Client: The target is a DUF3224 domain-containing protein from Actinomycetes.

Target sequence: MTEIANSAWETFSWEESHYLEPVDGPPLIRADVKRVFHGDVEGTGEAVLLCCRPDEKSAGYVSTEHIVATLAGRSGTFVVQHGASMGDDRPQTLGFVVPNSGTGGLTGLTGTCAFGHDEEGKAYFRLEYQLP

Starting minibinder: SEERERIERESEEFIDDFVEENPDGVKKVELVRAAKKRFGDEGFKIFFEVLRREYAKLPFKKAN

Predicted starting complex, target first:
């Protein structure tokens, strides 16, 4: 049975570097990110994002994020990979729990997820999951 | 290093004190916010490791 967890999040560290500076086109960016989740997921995340921001309105990223958390009364860790694009009429998103990444009380966790911002700009993390 | 070990001890003390001062439960976001101010950018990295490693199971209140 698929369950839904809704959480907010806040970033506390964002350290960028350029890992490629092409002769033409935008730089490619690595961000090392630390964040806190609160709501249905209570915990912390550490992520590496790989980003590209060609202009003020266009961007894309992918991320691998290690989350230490309590979910549904169970404590453990898991890894999500997620990403999004913006700046044209075909925004894309992806998000999922990396298979078999769950530990402790979260062993066997599976699911899909989304990171975003609501109409008021509040950061959300939605997780659609199964626990054994 | 001695500096890393000192910050690790201070992080544990900071978390313990914060939990003690909040008997109804700890909002993790408030703890982390306070720690960022207390330890600064470099010390915060060590604090965050301690929190994730040693205090993952602390009973935390959901933020409102």
């Amino acid at each position: 049975m698929t369950e839904i967890a809704n959480s907010a999040w806040e970033t506390f560290s964002w350290e960028e570097s350029h890992y490629l500076e092409p002769v033409d086109g935008p730089p490619l960016i690595r961000a090392d990110v630390k964040r806190v989740f609160h709501g249905d997921v209570e915990g912390t995340g550490e992520a590496v994002l790989l980003c590209c921001r060609p202009d003020e309105k266009s961007a894309g990223y992918v991320s691998t994020e290690h989350i230490v958390a309590t979910l549904a009364g169970r404590s453990g860790t898991f890894v999500v990979q997620h990403g999004a694009s913006m700046g044209d009429d075909r925004p894309q998103t992806l998000g999922f729990v990396v298979p078999n990444s769950g530990t402790g009380g979260l062993t066997g966790l599976t699911g899909t997820c989304a990171f975003g911002h609501d109409e008021e700009g509040k950061a959300y993390f939605r997780l659609e999951y199964q626990l054994p | 290093s001695e500096e890393r070990e000192r910050i690790e001890r201070e992080s544990e003390e900071f978390i313990d004190d914060f939990v003690e001062e909040n008997p109804d439960g700890v909002k993790k976001v408030e703890l982390v916010r306070a720690a960022k101010k207390r330890f600064g950018d470099e010390g915060f990295k060590i604090f965050f490791e301690v929190l994730r490693r040693e205090y993952a199971k602390l009973p935390f209140k959901k933020a409102n």

Consultant: Every structure and binding outcome here is a computed prediction, not a measurement.

Client: What does R52A do to the starting binder?

Consultant: It underperforms badly in silico. In the starting design, our template, R52 reaches from helix 3 to hydrogen-bond with the backbones and side chains of target T44 and H66. It also forms a salt bridge with target E46 and rests against T44, E46 and V68. Alanine's methyl group cannot supply those polar interactions, and the variant has no reliable modelled placement on the target.

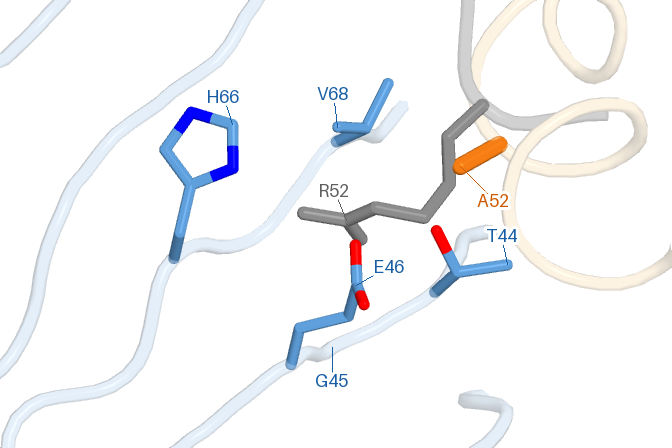
Binder mutation R52A near target T44, E46, H66 and V68, with the old side chain gray, the new one orange and target residues blue. Here and below, any dashes link polar atoms that lie close in one sampled model; the discussion ignores those that don't recur across predictions.

Client: And R52Q?

Consultant: That is also a large predicted loss, and again the binding geometry is uncertain. Glutamine can form hydrogen bonds, but it is shorter than arginine and has no charge to pair with target E46. Polarity alone seems insufficient here.

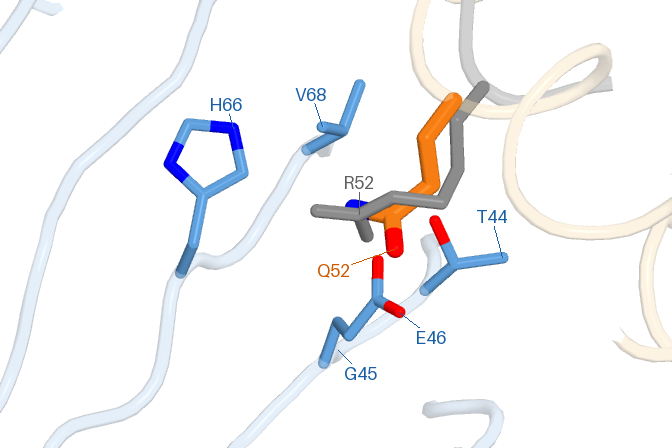
Binder mutation R52Q beside target T44, E46, H66 and V68.

Client: How does K28L+F60Y fare?

Consultant: It outperforms the template in silico and replaces it. On helix 2, K28 lies against target G43, whereas L28 touches both G43 and V36, a nonpolar patch that plausibly suits leucine. Loop position 60 makes no consistent target contact with either ring, while binder Y55 picks up target V68. The contacts favor an explanation at position 28, but neither mutation appears alone, so the credit stays with the pair.

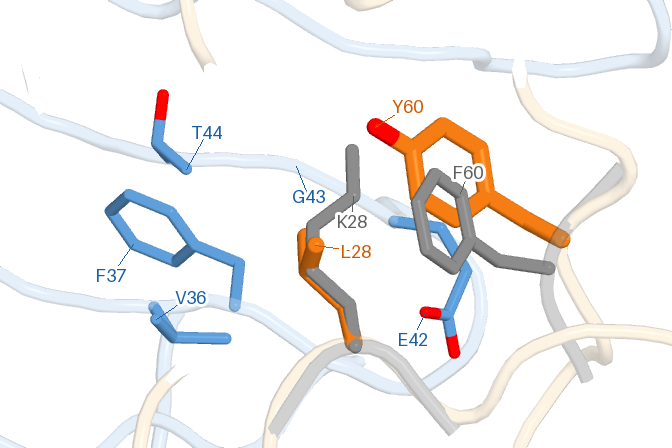
Binder mutations K28L+F60Y, shown with target V36, F37, E42, G43 and T44.

Client: What about L51K on that template?

Consultant: It is expected to reduce affinity sharply, so leucine stays. L51, on helix 3, only grazes target T44, and lysine has no lasting contact. So small a change at the interface doesn't explain the size of the loss. Perhaps leucine supports the binder's own helical packing, where a charge would be costly.

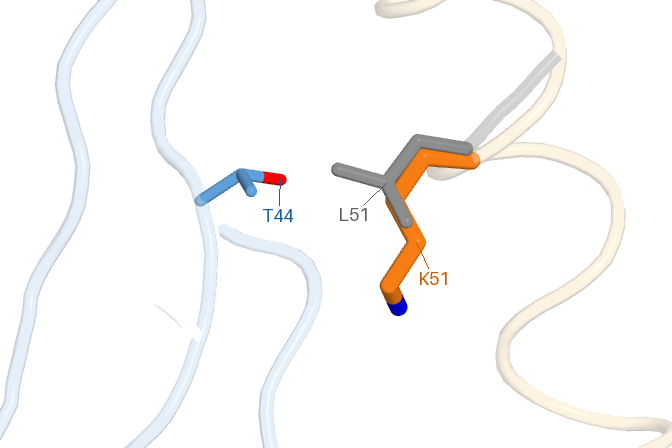
Binder mutation L51K next to target T44.

Client: What happens with K61Y?

Consultant: It gives a predicted gain and joins the template. K61, in a loop, just brushes target E42, and tyrosine finds no regular partner on the target. Elsewhere, binder Y60 now lies against target T70, while the binder's own E42 comes near target E15, a potentially repulsive pairing. Any benefit is probably indirect, perhaps through a shift of the loop.

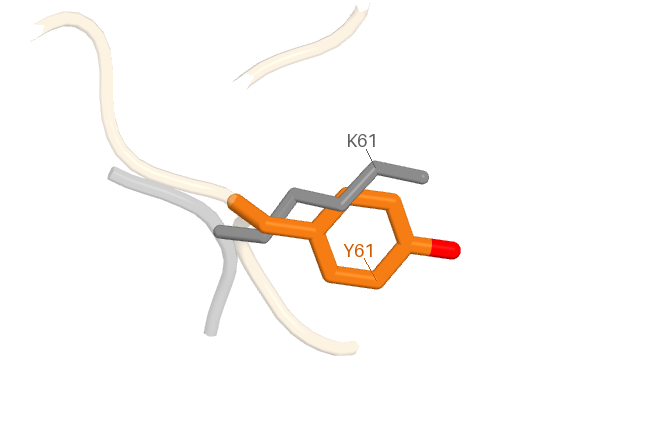
Binder mutation K61Y, with no target residue near enough to draw.

Client: How about R52A+Y60G?

Consultant: The pair brings a steep predicted loss and is dropped. A52 only skims target T44 and V68, without arginine's hydrogen bonds or salt bridge, and G60 gives up the tyrosine's contact with target T70. Binder L51 settles against target T44, apparently to little avail. Since R52A alone is so damaging in the starting design, this variant says little about the cost of Y60G.

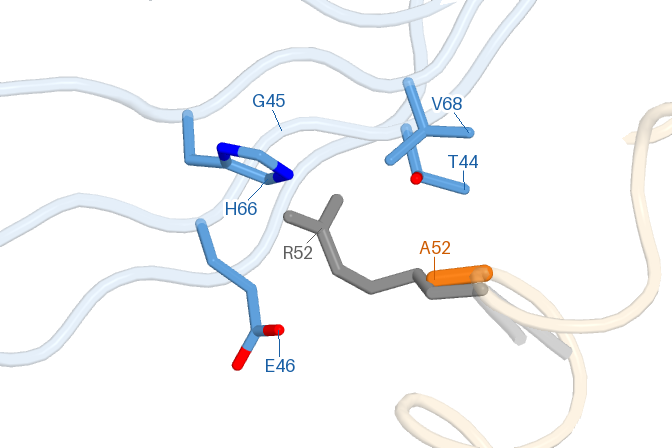
Binder mutation R52A among target T44, G45, E46, H66 and V68.

Client: What is the prediction for L28Y?

Consultant: It underperforms by a wide margin in silico, and L28 remains. Both leucine and tyrosine touch target G43, but binder Y55 loses its own contact with that residue. The bulkier, more polar ring may disturb how neighboring side chains share this surface, though the contacts only partly explain so large an effect.

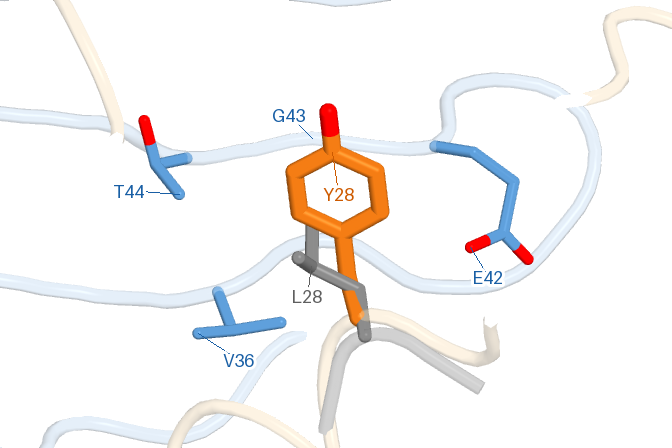
Binder mutation L28Y near target V36, E42, G43 and T44.

Client: And L28F+R52K?

Consultant: Together they are expected to reduce affinity greatly, and neither is kept. The variant has no trustworthy pose to compare with the template's contacts. Lysine retains the positive charge but lacks arginine's flat guanidinium group, which can donate hydrogen bonds in several directions. Phenylalanine may be too bulky at 28, as tyrosine may be. Either mutation, or both, could be responsible.

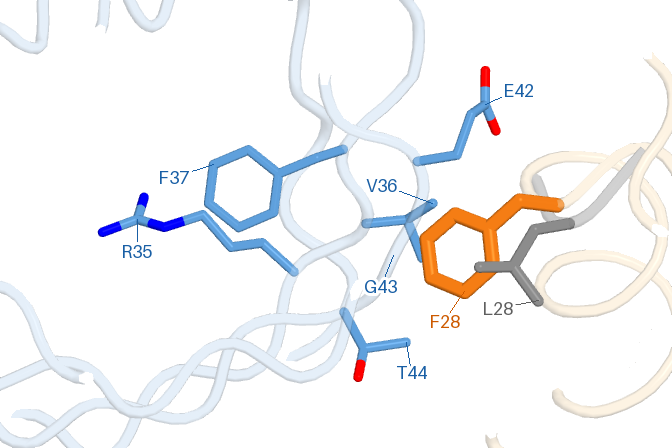
Binder mutation L28F, overlaid on the template's pose, with target V36, F37, G43 and T44.

Client: What does V32L do?

Consultant: It produces a predicted loss, so the template keeps valine. V32, on helix 2, nestles against target F12 and V36. Leucine has the same partners, and binder F48 even adds a contact with target E46. The contacts give no clear reason for the loss, but the space may simply fit the smaller side chain better.

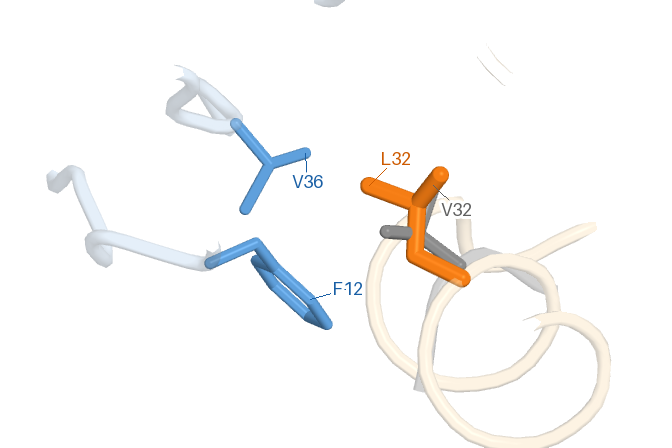
Binder mutation V32L beside target F12 and V36.

Client: How does R52W compare with the template?

Consultant: It underperforms severely in silico, with no dependable bound arrangement. Tryptophan offers plenty of surface, but its rigid, neutral ring cannot form the salt bridge to target E46 and is unlikely to reproduce the hydrogen bonds to T44 and H66. Bulk appears to be no substitute, and arginine stays.

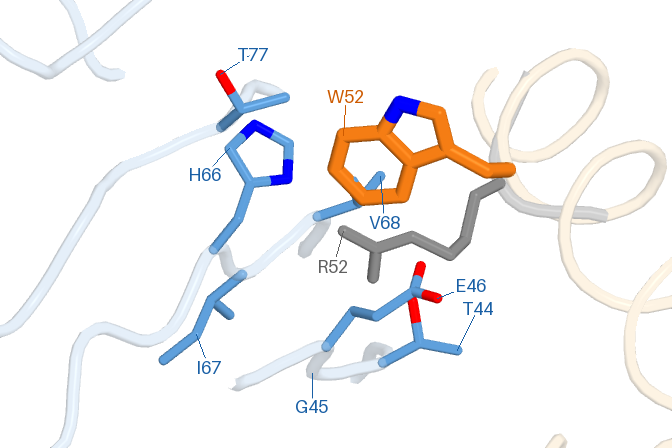
Binder mutation R52W, overlaid on the template's pose, with target T44, E46, H66, V68 and T77.

Client: What about R33K?

Consultant: Predicted affinity is essentially unchanged, and the template retains R33. This helix 2 arginine forms a salt bridge with target E10, whereas lysine leans on target F12 instead. Binder F48 and R52 also gain packing against target E46. Either the new contacts compensate, or that salt bridge contributes little, as is common for ion pairs exposed to water.

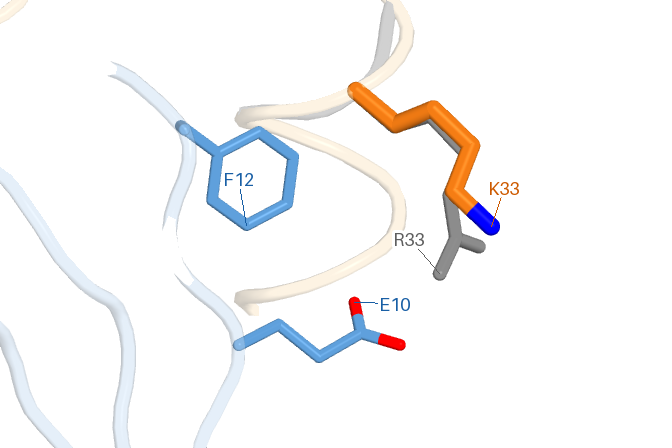
Binder mutation R33K near target E10 and F12.

Client: And R52A by itself on the current template?

Consultant: The predicted loss is again large. Alanine makes only glancing contact with target T44 and V68, and the polar network is gone. Binder L51 moves against target T44, and binder E42 no longer sits near the like charge of target E15, but neither rescues the variant. R52A is therefore costly even with Y60 intact.

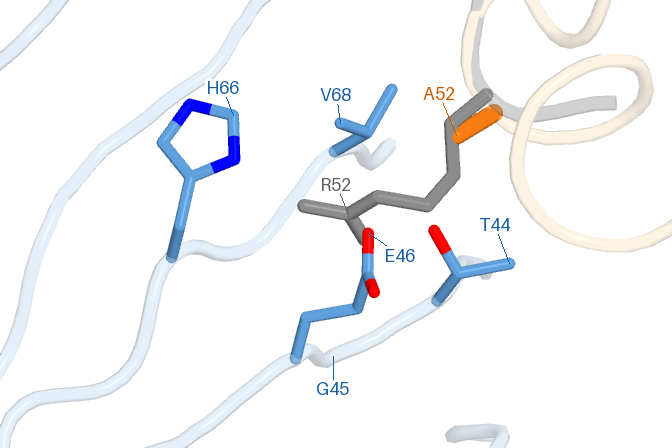
Binder mutation R52A, shown with target T44, E46, H66 and V68.

Client: What comes of E12K in the binder?

Consultant: It is expected to enhance affinity, and the variant becomes the template. Position 12 is on helix 1, and neither side chain holds a target contact. Elsewhere, binder K57 comes to rest on target S75, while binder Y55 loses its hydrogen bond to the backbone of target E42 and its packing with G43 and V68. These shifts don't readily explain a gain. The charge reversal might act at a distance on the acidic target surface, or alter interactions within the binder.

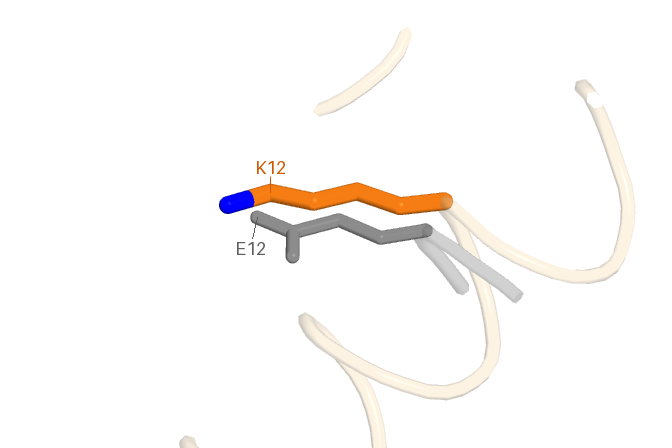
Binder mutation E12K, with no target residue close enough to show.

Client: And K12Y from there?

Consultant: That variant underperforms in silico, so K12 is carried forward. Tyrosine likewise has no stable target contact. Binder Y55 regains target V68, but binder V29 comes away from target V36, and binder K57 from target S75. Lysine's edge over both glutamate and tyrosine is consistent with a benefit from positive charge, without proving it.

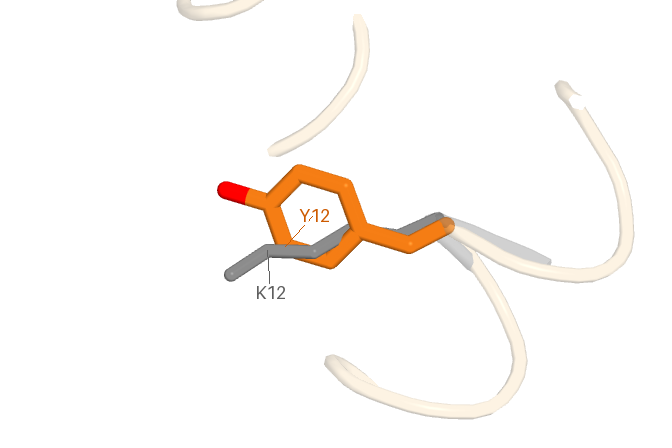
Binder mutation K12Y, with no target residue within drawing range.

Client: How does R52S turn out?

Consultant: It is a heavy predicted loss, leaving the template as it is. Serine keeps a hydrogen bond to target T44 but loses the links to E46, H66 and V68. Binder L51 now touches target T44, and binder Y55 lies against target E42 and hydrogen-bonds to its backbone. A short hydroxyl side chain seems unable to replace arginine's reach and charge, even with that help.

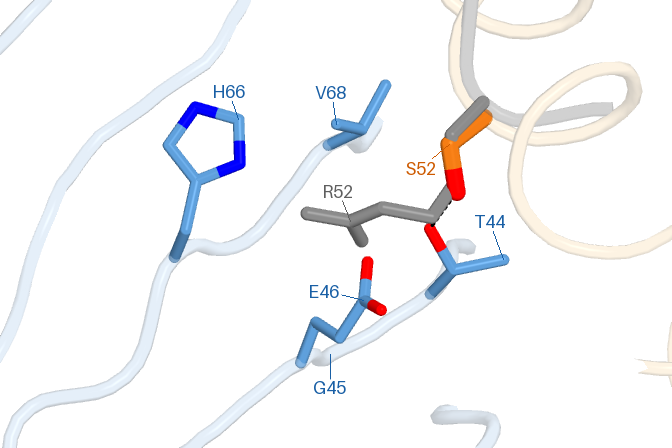
Binder mutation R52S near target T44, E46, H66 and V68.

Client: What is the effect of K57S?

Consultant: It outperforms the template in silico and is kept. At this loop position, lysine rests against target S75, while serine forms a hydrogen bond with it. Trading a long, flexible side chain for a short one with a defined polar partner plausibly accounts for the gain.

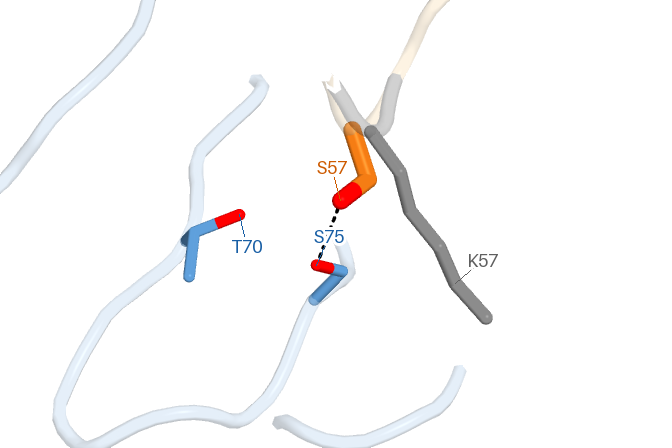
Binder mutation K57S beside target T70 and S75.

Client: Which design comes out best overall?

Consultant: The one carrying E12K+K28L+K57S+F60Y+K61Y. It far outperforms the starting binder in silico, and its interface is modelled with confidence.

Final sequence: SEERERIERESKEFIDDFVEENPDGVKLVELVRAAKKRFGDEGFKIFFEVLRREYASLPYYKAN

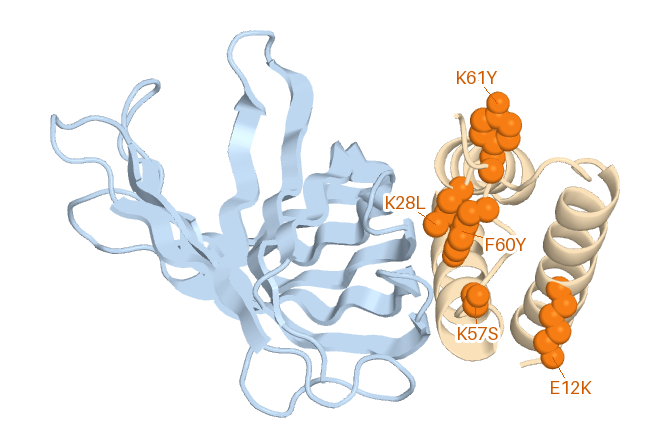
The final complex, with the target pale blue, the binder pale orange and side chains that differ from the start as orange spheres.

Client: So what does this target want from a binder?

Consultant: The predictions favor helices 2 and 3 laid across the target's strands, anchored by arginine at binder position 52. Its combination of length, charge and hydrogen-bond donors appears to match target T44, E46, H66 and V68. On helix 2 they favor modest aliphatic side chains: L28 against target V36 and G43, V29 against V36 and H38, and V32 against F12 and V36. Position 33 accepts arginine or lysine.

The modelled interface also has binder F44 on target F12, binder F48 on target K34 and T44, binder K36 hydrogen-bonded to the backbone of target F12, and binder K45 paired with target E15. Like V29, these positions are never varied, so their preferences are untested. Around the edges, the predictions favor serine at binder 57, facing target S75, and tyrosine at 61 and lysine at 12, both probably acting indirectly. Y60 ends up against target E42, but its separate contribution is unknown.

They argue against alanine, serine, glutamine or tryptophan at binder 52, tyrosine at 28, the L28F+R52K pair, lysine at 51 and, less strongly, leucine at 32 or tyrosine in place of K12.